Researcher: The target is the putative Se/S carrier protein-like domain-containing protein from Bacillota: MDKNLAREKKKRLIITFETTTAPLKLDIKGKACGIPGRTIPLPSVISAGCGLAWRAELSDKECLIAFMKEHDIRWEAMYEIEMR

The starting minibinder has 81 residues: MVRRFRVRFRGRTFEALLRPNSDGAAILSLYDLDDTDPDAPAGFFVFYWENGVLRVRFLDSYGGFVPVNSFDDFSYEELPQ

Modelled complex:
């Protein structure tokens, strides 16, 4: 049982990728620019080409799309998934 | 294939799963012994190839990014199956 976890379960934006380098590039460049979200292991409910995903809030979607396009980061798909 | 380990890292003990990625990278996910949520590891290592060099990052799922500068406080034992 998760006695001390601070994060509540709610719908989150999950971005998937075909390669490992794409989410790492997003992480590195995004951290430098303050972009929301973080790299996580691919949630078990999703099938994708890469075992890394990006988790963010649903309200971050347009910001993340703009950033990834600006930095030539290709994503595979986006999902709305309830998770911590 | 997924390989299972008992890992000691920074004074804490974890069960860990090593999962290869299709592009030759690998992810080692660390789980607290009292947490059964497979999608909420305490943190994970990413092992990936960059220009022929193996690189390693550690991402803390609850706090923040922690660069890997050494493995001095890291030990492991592979578990059966």

Where do they meet?

Modeller: The binder's strands lie against target helix residues T20, L24 and D27 and target strand residues T39 to P41 and L52. Its loops reach target R7, R38, P43 and S44. Every structure and outcome here is computed, and none is measured. Each round is compared with the best design so far, the reference, and only improvements carry forward.

Researcher: Which way does binding move with R57Y?

Modeller: Neither way, as predicted. This strand position trades a salt bridge with target D27 for packing against target L24, while binder Y48 gains contacts with target T20 and T21. Gains and losses may cancel.

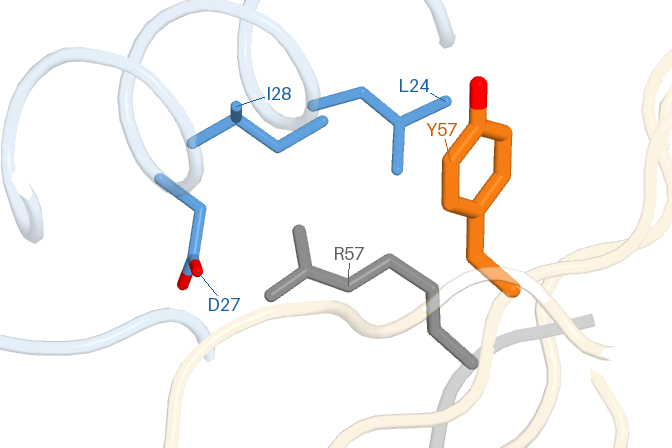
R57Y, with the old side chain gray, the new one orange and target L24, D27 and I28 blue. Throughout, dashed lines are the polar contacts of just the one model drawn; the text counts only contacts that most of the models share.

Researcher: Would D34I bind less well than the reference?

Modeller: No, it is expected to bind about as well. Neither residue holds a contact from this loop position, though binder D39 loses its hydrogen bonds to target S44.

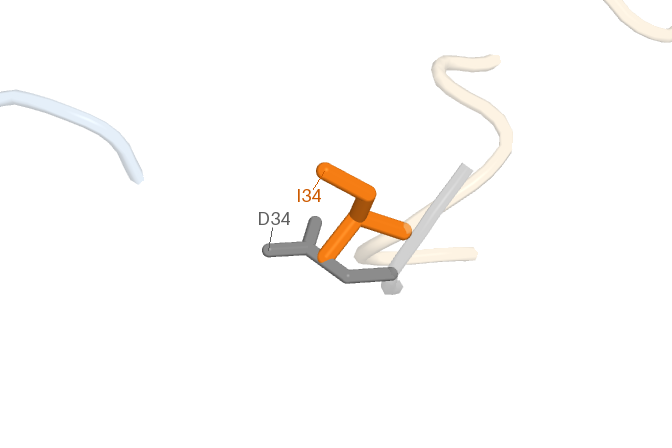
D34I, with no target residue close enough to draw.

Researcher: Does I27V make the binder less effective?

Modeller: No, equally effective in the model. Valine is one carbon smaller but still reaches target G51 and L52 from the strand.

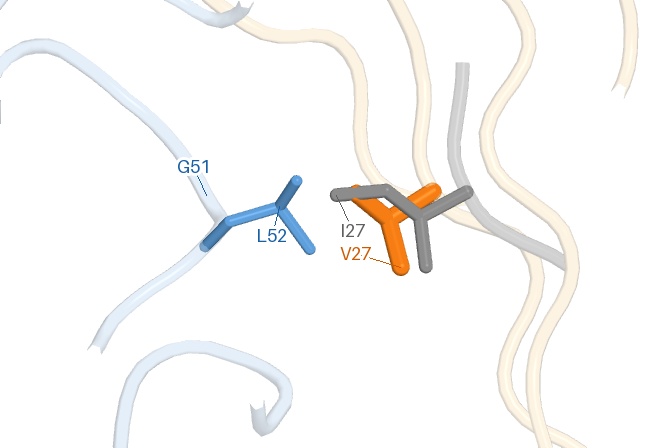
I27V beside target G51 and L52.

Researcher: Were the binder to carry L59W, how would it fare?

Modeller: Better, by prediction, so this becomes the reference. Leucine on this strand touches only target T39. Tryptophan keeps that contact, extends to target L24 and D27, and hydrogen-bonds to the latter. Its larger ring and NH donor plausibly explain the gain.

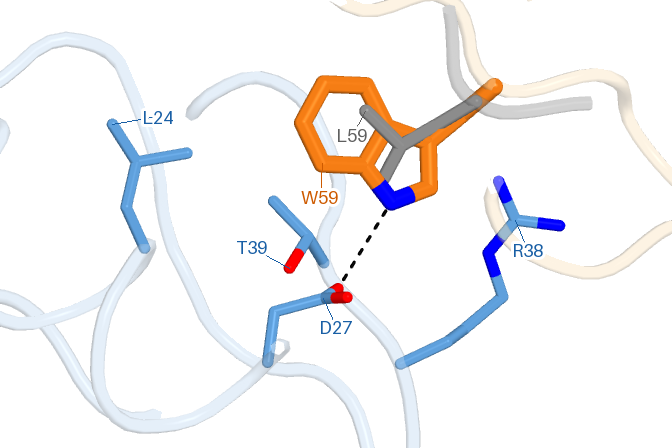
L59W among target L24, D27, R38 and T39.

Researcher: What do D39S and A40V together do to affinity?

Modeller: They greatly reduce predicted affinity. Binder D39 rests against target P43 and S44 and hydrogen-bonds to the latter, while binder A40 grazes target R84. Neither replacement holds a contact, and the pose shifts. Losing the aspartate's loop anchor is a likely cause, but the substitutions are not separated.

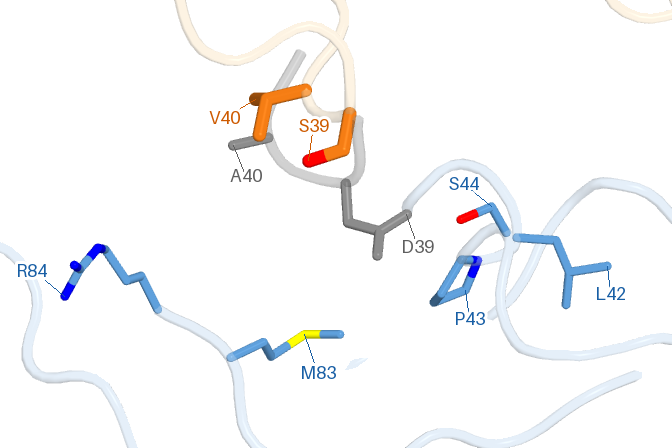
D39S and A40V near target P43, S44 and R84.

Researcher: In which direction does D32Y take binding?

Modeller: Predicted binding deteriorates. The loop aspartate forms a salt bridge with target K3, which neutral tyrosine cannot replace. The ring finds no lasting partner and the binder shifts, suggesting that the charge helps position it.

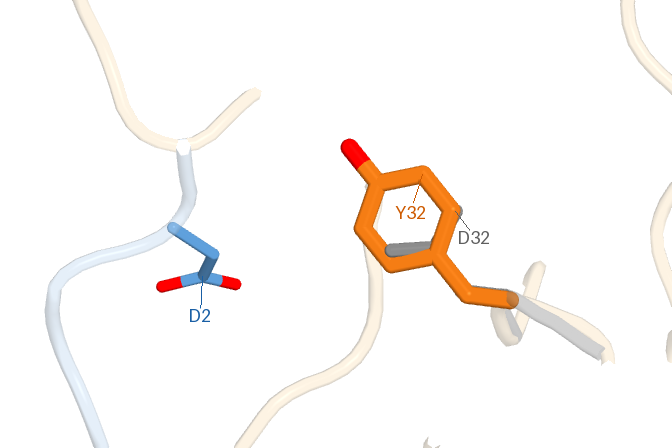
D32Y near target D2, with the old binder laid onto the new pose.

Researcher: Would D23L with D39Y bind less well?

Modeller: Yes, far less well in the model. The two loops lose their hydrogen bonds to target T20 and S44, and neither new side chain settles on the target. The pose changes, and binder W59 loses its packing against target L24 and D27. Either substitution, or both, could be responsible.

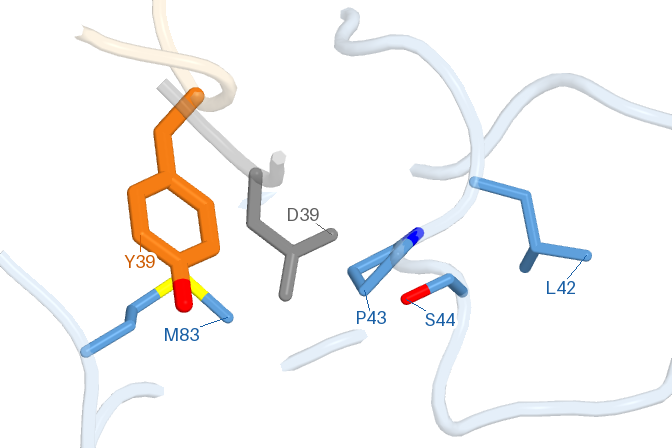
D39Y near target L42, P43, S44 and M83.

Researcher: Does M1R render the binder less effective?

Modeller: No, it is computed to be equally effective. The binder's first residue has no stable target contact in either form.

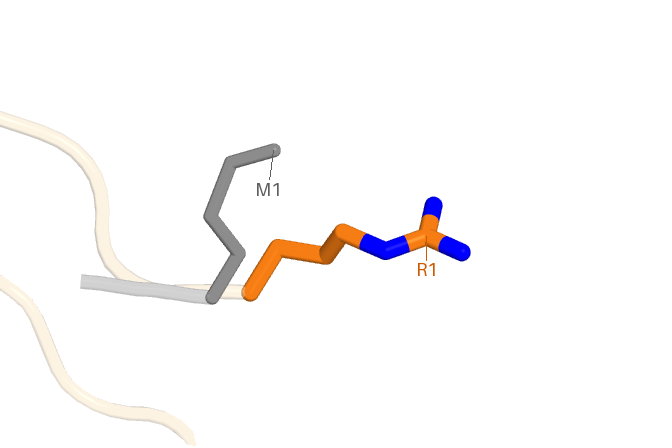
M1R, with no target residue within drawing range.

Researcher: How would a binder carrying D60N fare?

Modeller: Worse than the reference, by prediction. This loop residue loses its backbone hydrogen bond to target R38. Asparagine has the same backbone, so the effect is presumably indirect, perhaps through loss of negative charge near the arginine.

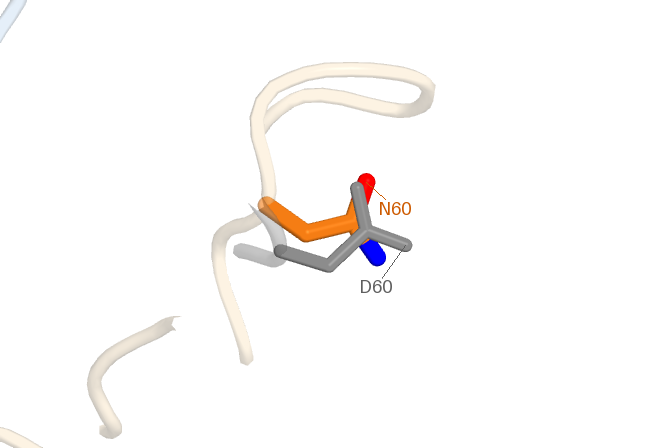
D60N, with the old binder laid onto the new pose and no target residue near enough to draw.

Researcher: What does D35A do to affinity?

Modeller: It reduces modelled affinity. The loop loses its salt bridge with target R84, the binder shifts, and its W59 leaves target L24. That charge pair may steady the whole arrangement.

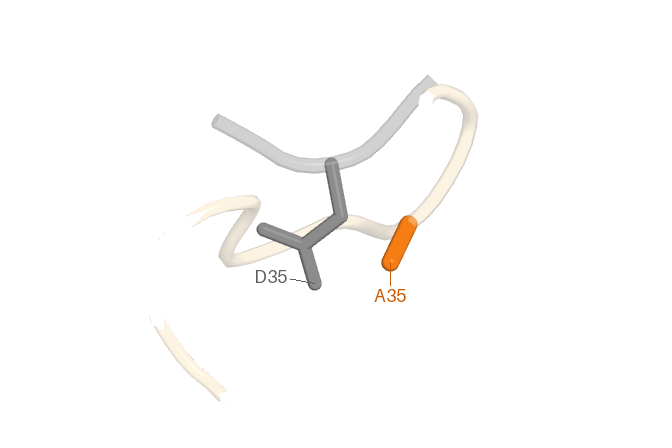
D35A, with the old binder overlaid on the new pose and no target residue in range.

Researcher: Does binding move up or down with A25L?

Modeller: No change is predicted. Both side chains sit against target T20 from the strand, so the extra bulk fits but finds no new partner.

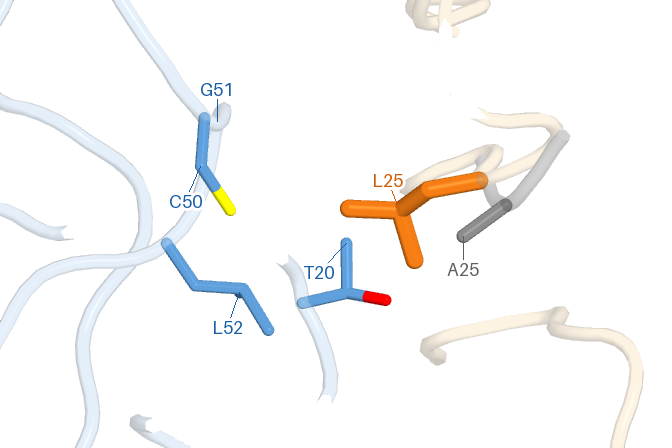
A25L beside target T20, C50, G51 and L52.

Researcher: Would Y62F bind less well than the reference?

Modeller: No, about as well in the model. Removing the hydroxyl costs this loop residue its contact with target K3, which appears to contribute little.

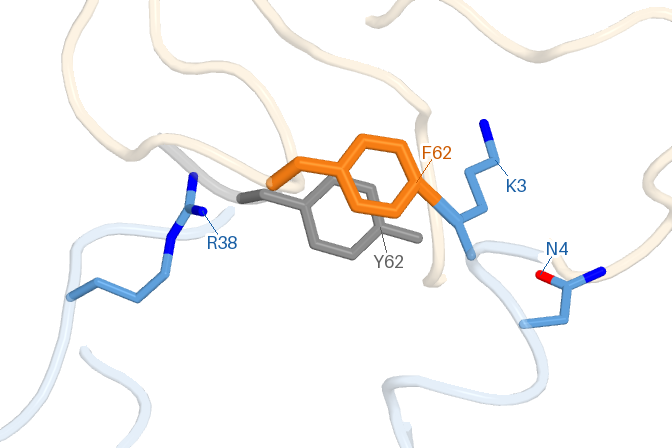
Y62F near target K3, N4 and R38.

Researcher: Do N21A and W59A together make the binder less effective?

Modeller: No, far more effective by prediction, and both enter the reference. Binder position 21 gives up hydrogen bonds to target T20 and G51, and only brushes target T20 and C50. Binder position 59 loses the tryptophan's contacts and just grazes target R38. Elsewhere, binder F9 and F14 meet target M1, and binder R12 meets target K3. The local losses do not explain the gain. Smaller strand residues may let the surfaces settle differently, but this round isolates neither substitution.

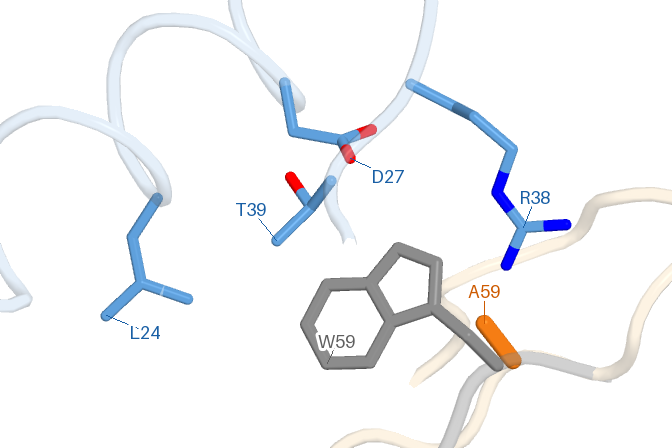
W59A among target L24, D27, R38 and T39.

Researcher: Were it to carry D35E, how would it fare?

Modeller: It is expected to be on par with the reference. Glutamate keeps the salt bridge with target R84, which, given the earlier alanine result, suggests charge matters more than length. The new contacts of binder F9, R12 and F14 disappear at no evident cost.

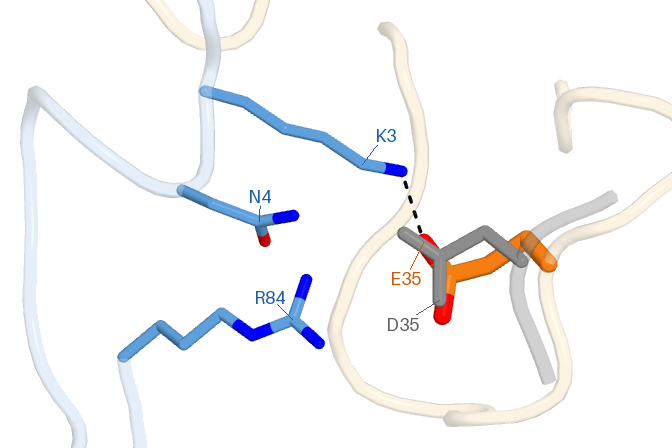
D35E near target K3, N4 and R84.

Researcher: What happens to affinity with F65L?

Modeller: Predicted affinity rises, making this the reference. Phenylalanine lies against target L24 and D27. Leucine contacts target D27 and T39, and its backbone hydrogen-bonds to that aspartate. The backbone of binder G63 also bonds to target R38, so a smaller side chain may seat this loop better.

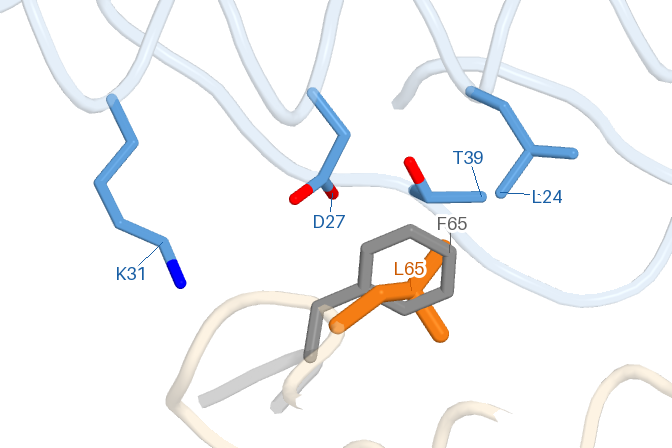
F65L beside target L24, D27, K31 and T39.

Researcher: Which way does L65A move binding?

Modeller: Neither way in the model, so leucine stays. Alanine loses the packing but retains the backbone hydrogen bond to target D27, suggesting that loop placement counts for more than side-chain contact here.

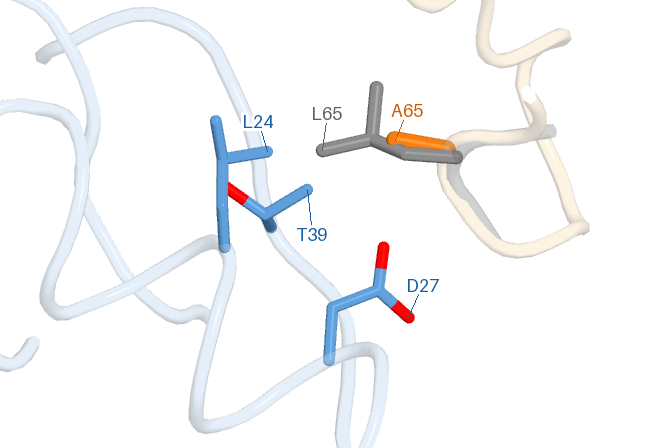
L65A beside target L24, D27 and T39.

Researcher: Would A21G with S22A bind less well?

Modeller: No, about as well, as computed. Binder position 21 remains in marginal contact. Binder position 22 loses its hydrogen bond to target E18, keeps its backbone bond with target C50, and adds contacts with target T19 and T20. These may offset binder D23 losing its hydrogen bonds to target T20.

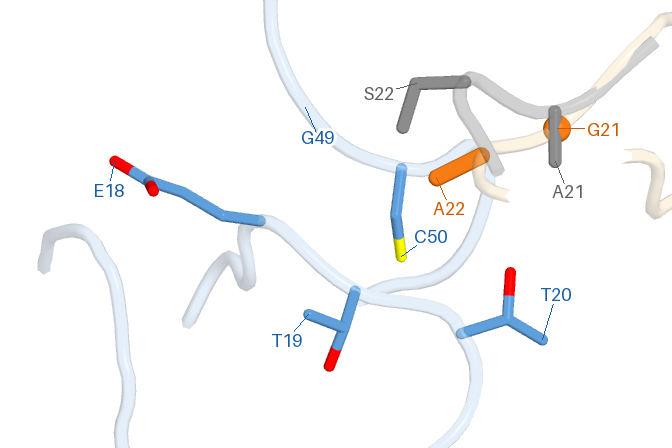
A21G and S22A near target E18, T19, T20 and C50.

Researcher: Do R57E and S61Y render the binder less effective?

Modeller: Yes, less effective by prediction. Binder R57 lies against target I28, whereas glutamate hardly reaches target L24 and may be repelled by target D27. Tyrosine at binder position 61 adds packing against target N4 and R7 but loses the backbone hydrogen bond to the latter. The two effects cannot be separated.

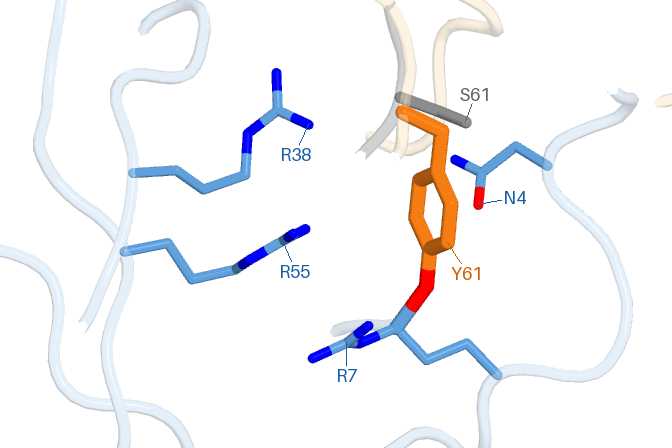
S61Y near target N4, R7, R38 and R55.

Researcher: Which design ranks highest overall?

Modeller: The one carrying N21A, L59A and F65L relative to the start, which it far exceeds in predicted binding: MVRRFRVRFRGRTFEALLRPASDGAAILSLYDLDDTDPDAPAGFFVFYWENGVLRVRFADSYGGLVPVNSFDDFSYEELPQ

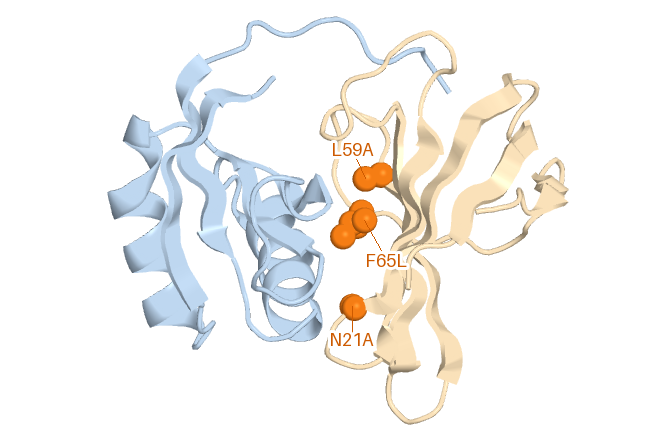
The final complex, with the target pale blue, the binder pale orange and side chains that differ from the start as orange spheres.

Researcher: What does this target want from a binder?

Modeller: The predictions favor a hydrophobic strand surface bordered by polar loops. Binder A25, I27, F44, V46 and Y48 cover target T20, L24, T39 to P41, G51 and L52, with some latitude in size at binder positions 25 and 27.

In the loops, they favor an acid at binder position 35 for target R84, and aspartates at binder positions 32 and 60. Binder D39 against target S44 looks worth keeping, though it is only replaced in pairs. Binder D23 bonds to target T20, but those bonds appear replaceable. Backbone hydrogen bonds from binder positions 60, 61, 63 and 65 hold target R38 and D27, with leucine or alanine preferred to phenylalanine at 65. Tryptophan beats leucine at binder position 59, yet alanines at 21 and 59 together do far better.

The predictions argue against neutralizing the acids that face the target, and against combining glutamate at binder position 57 with tyrosine at 61.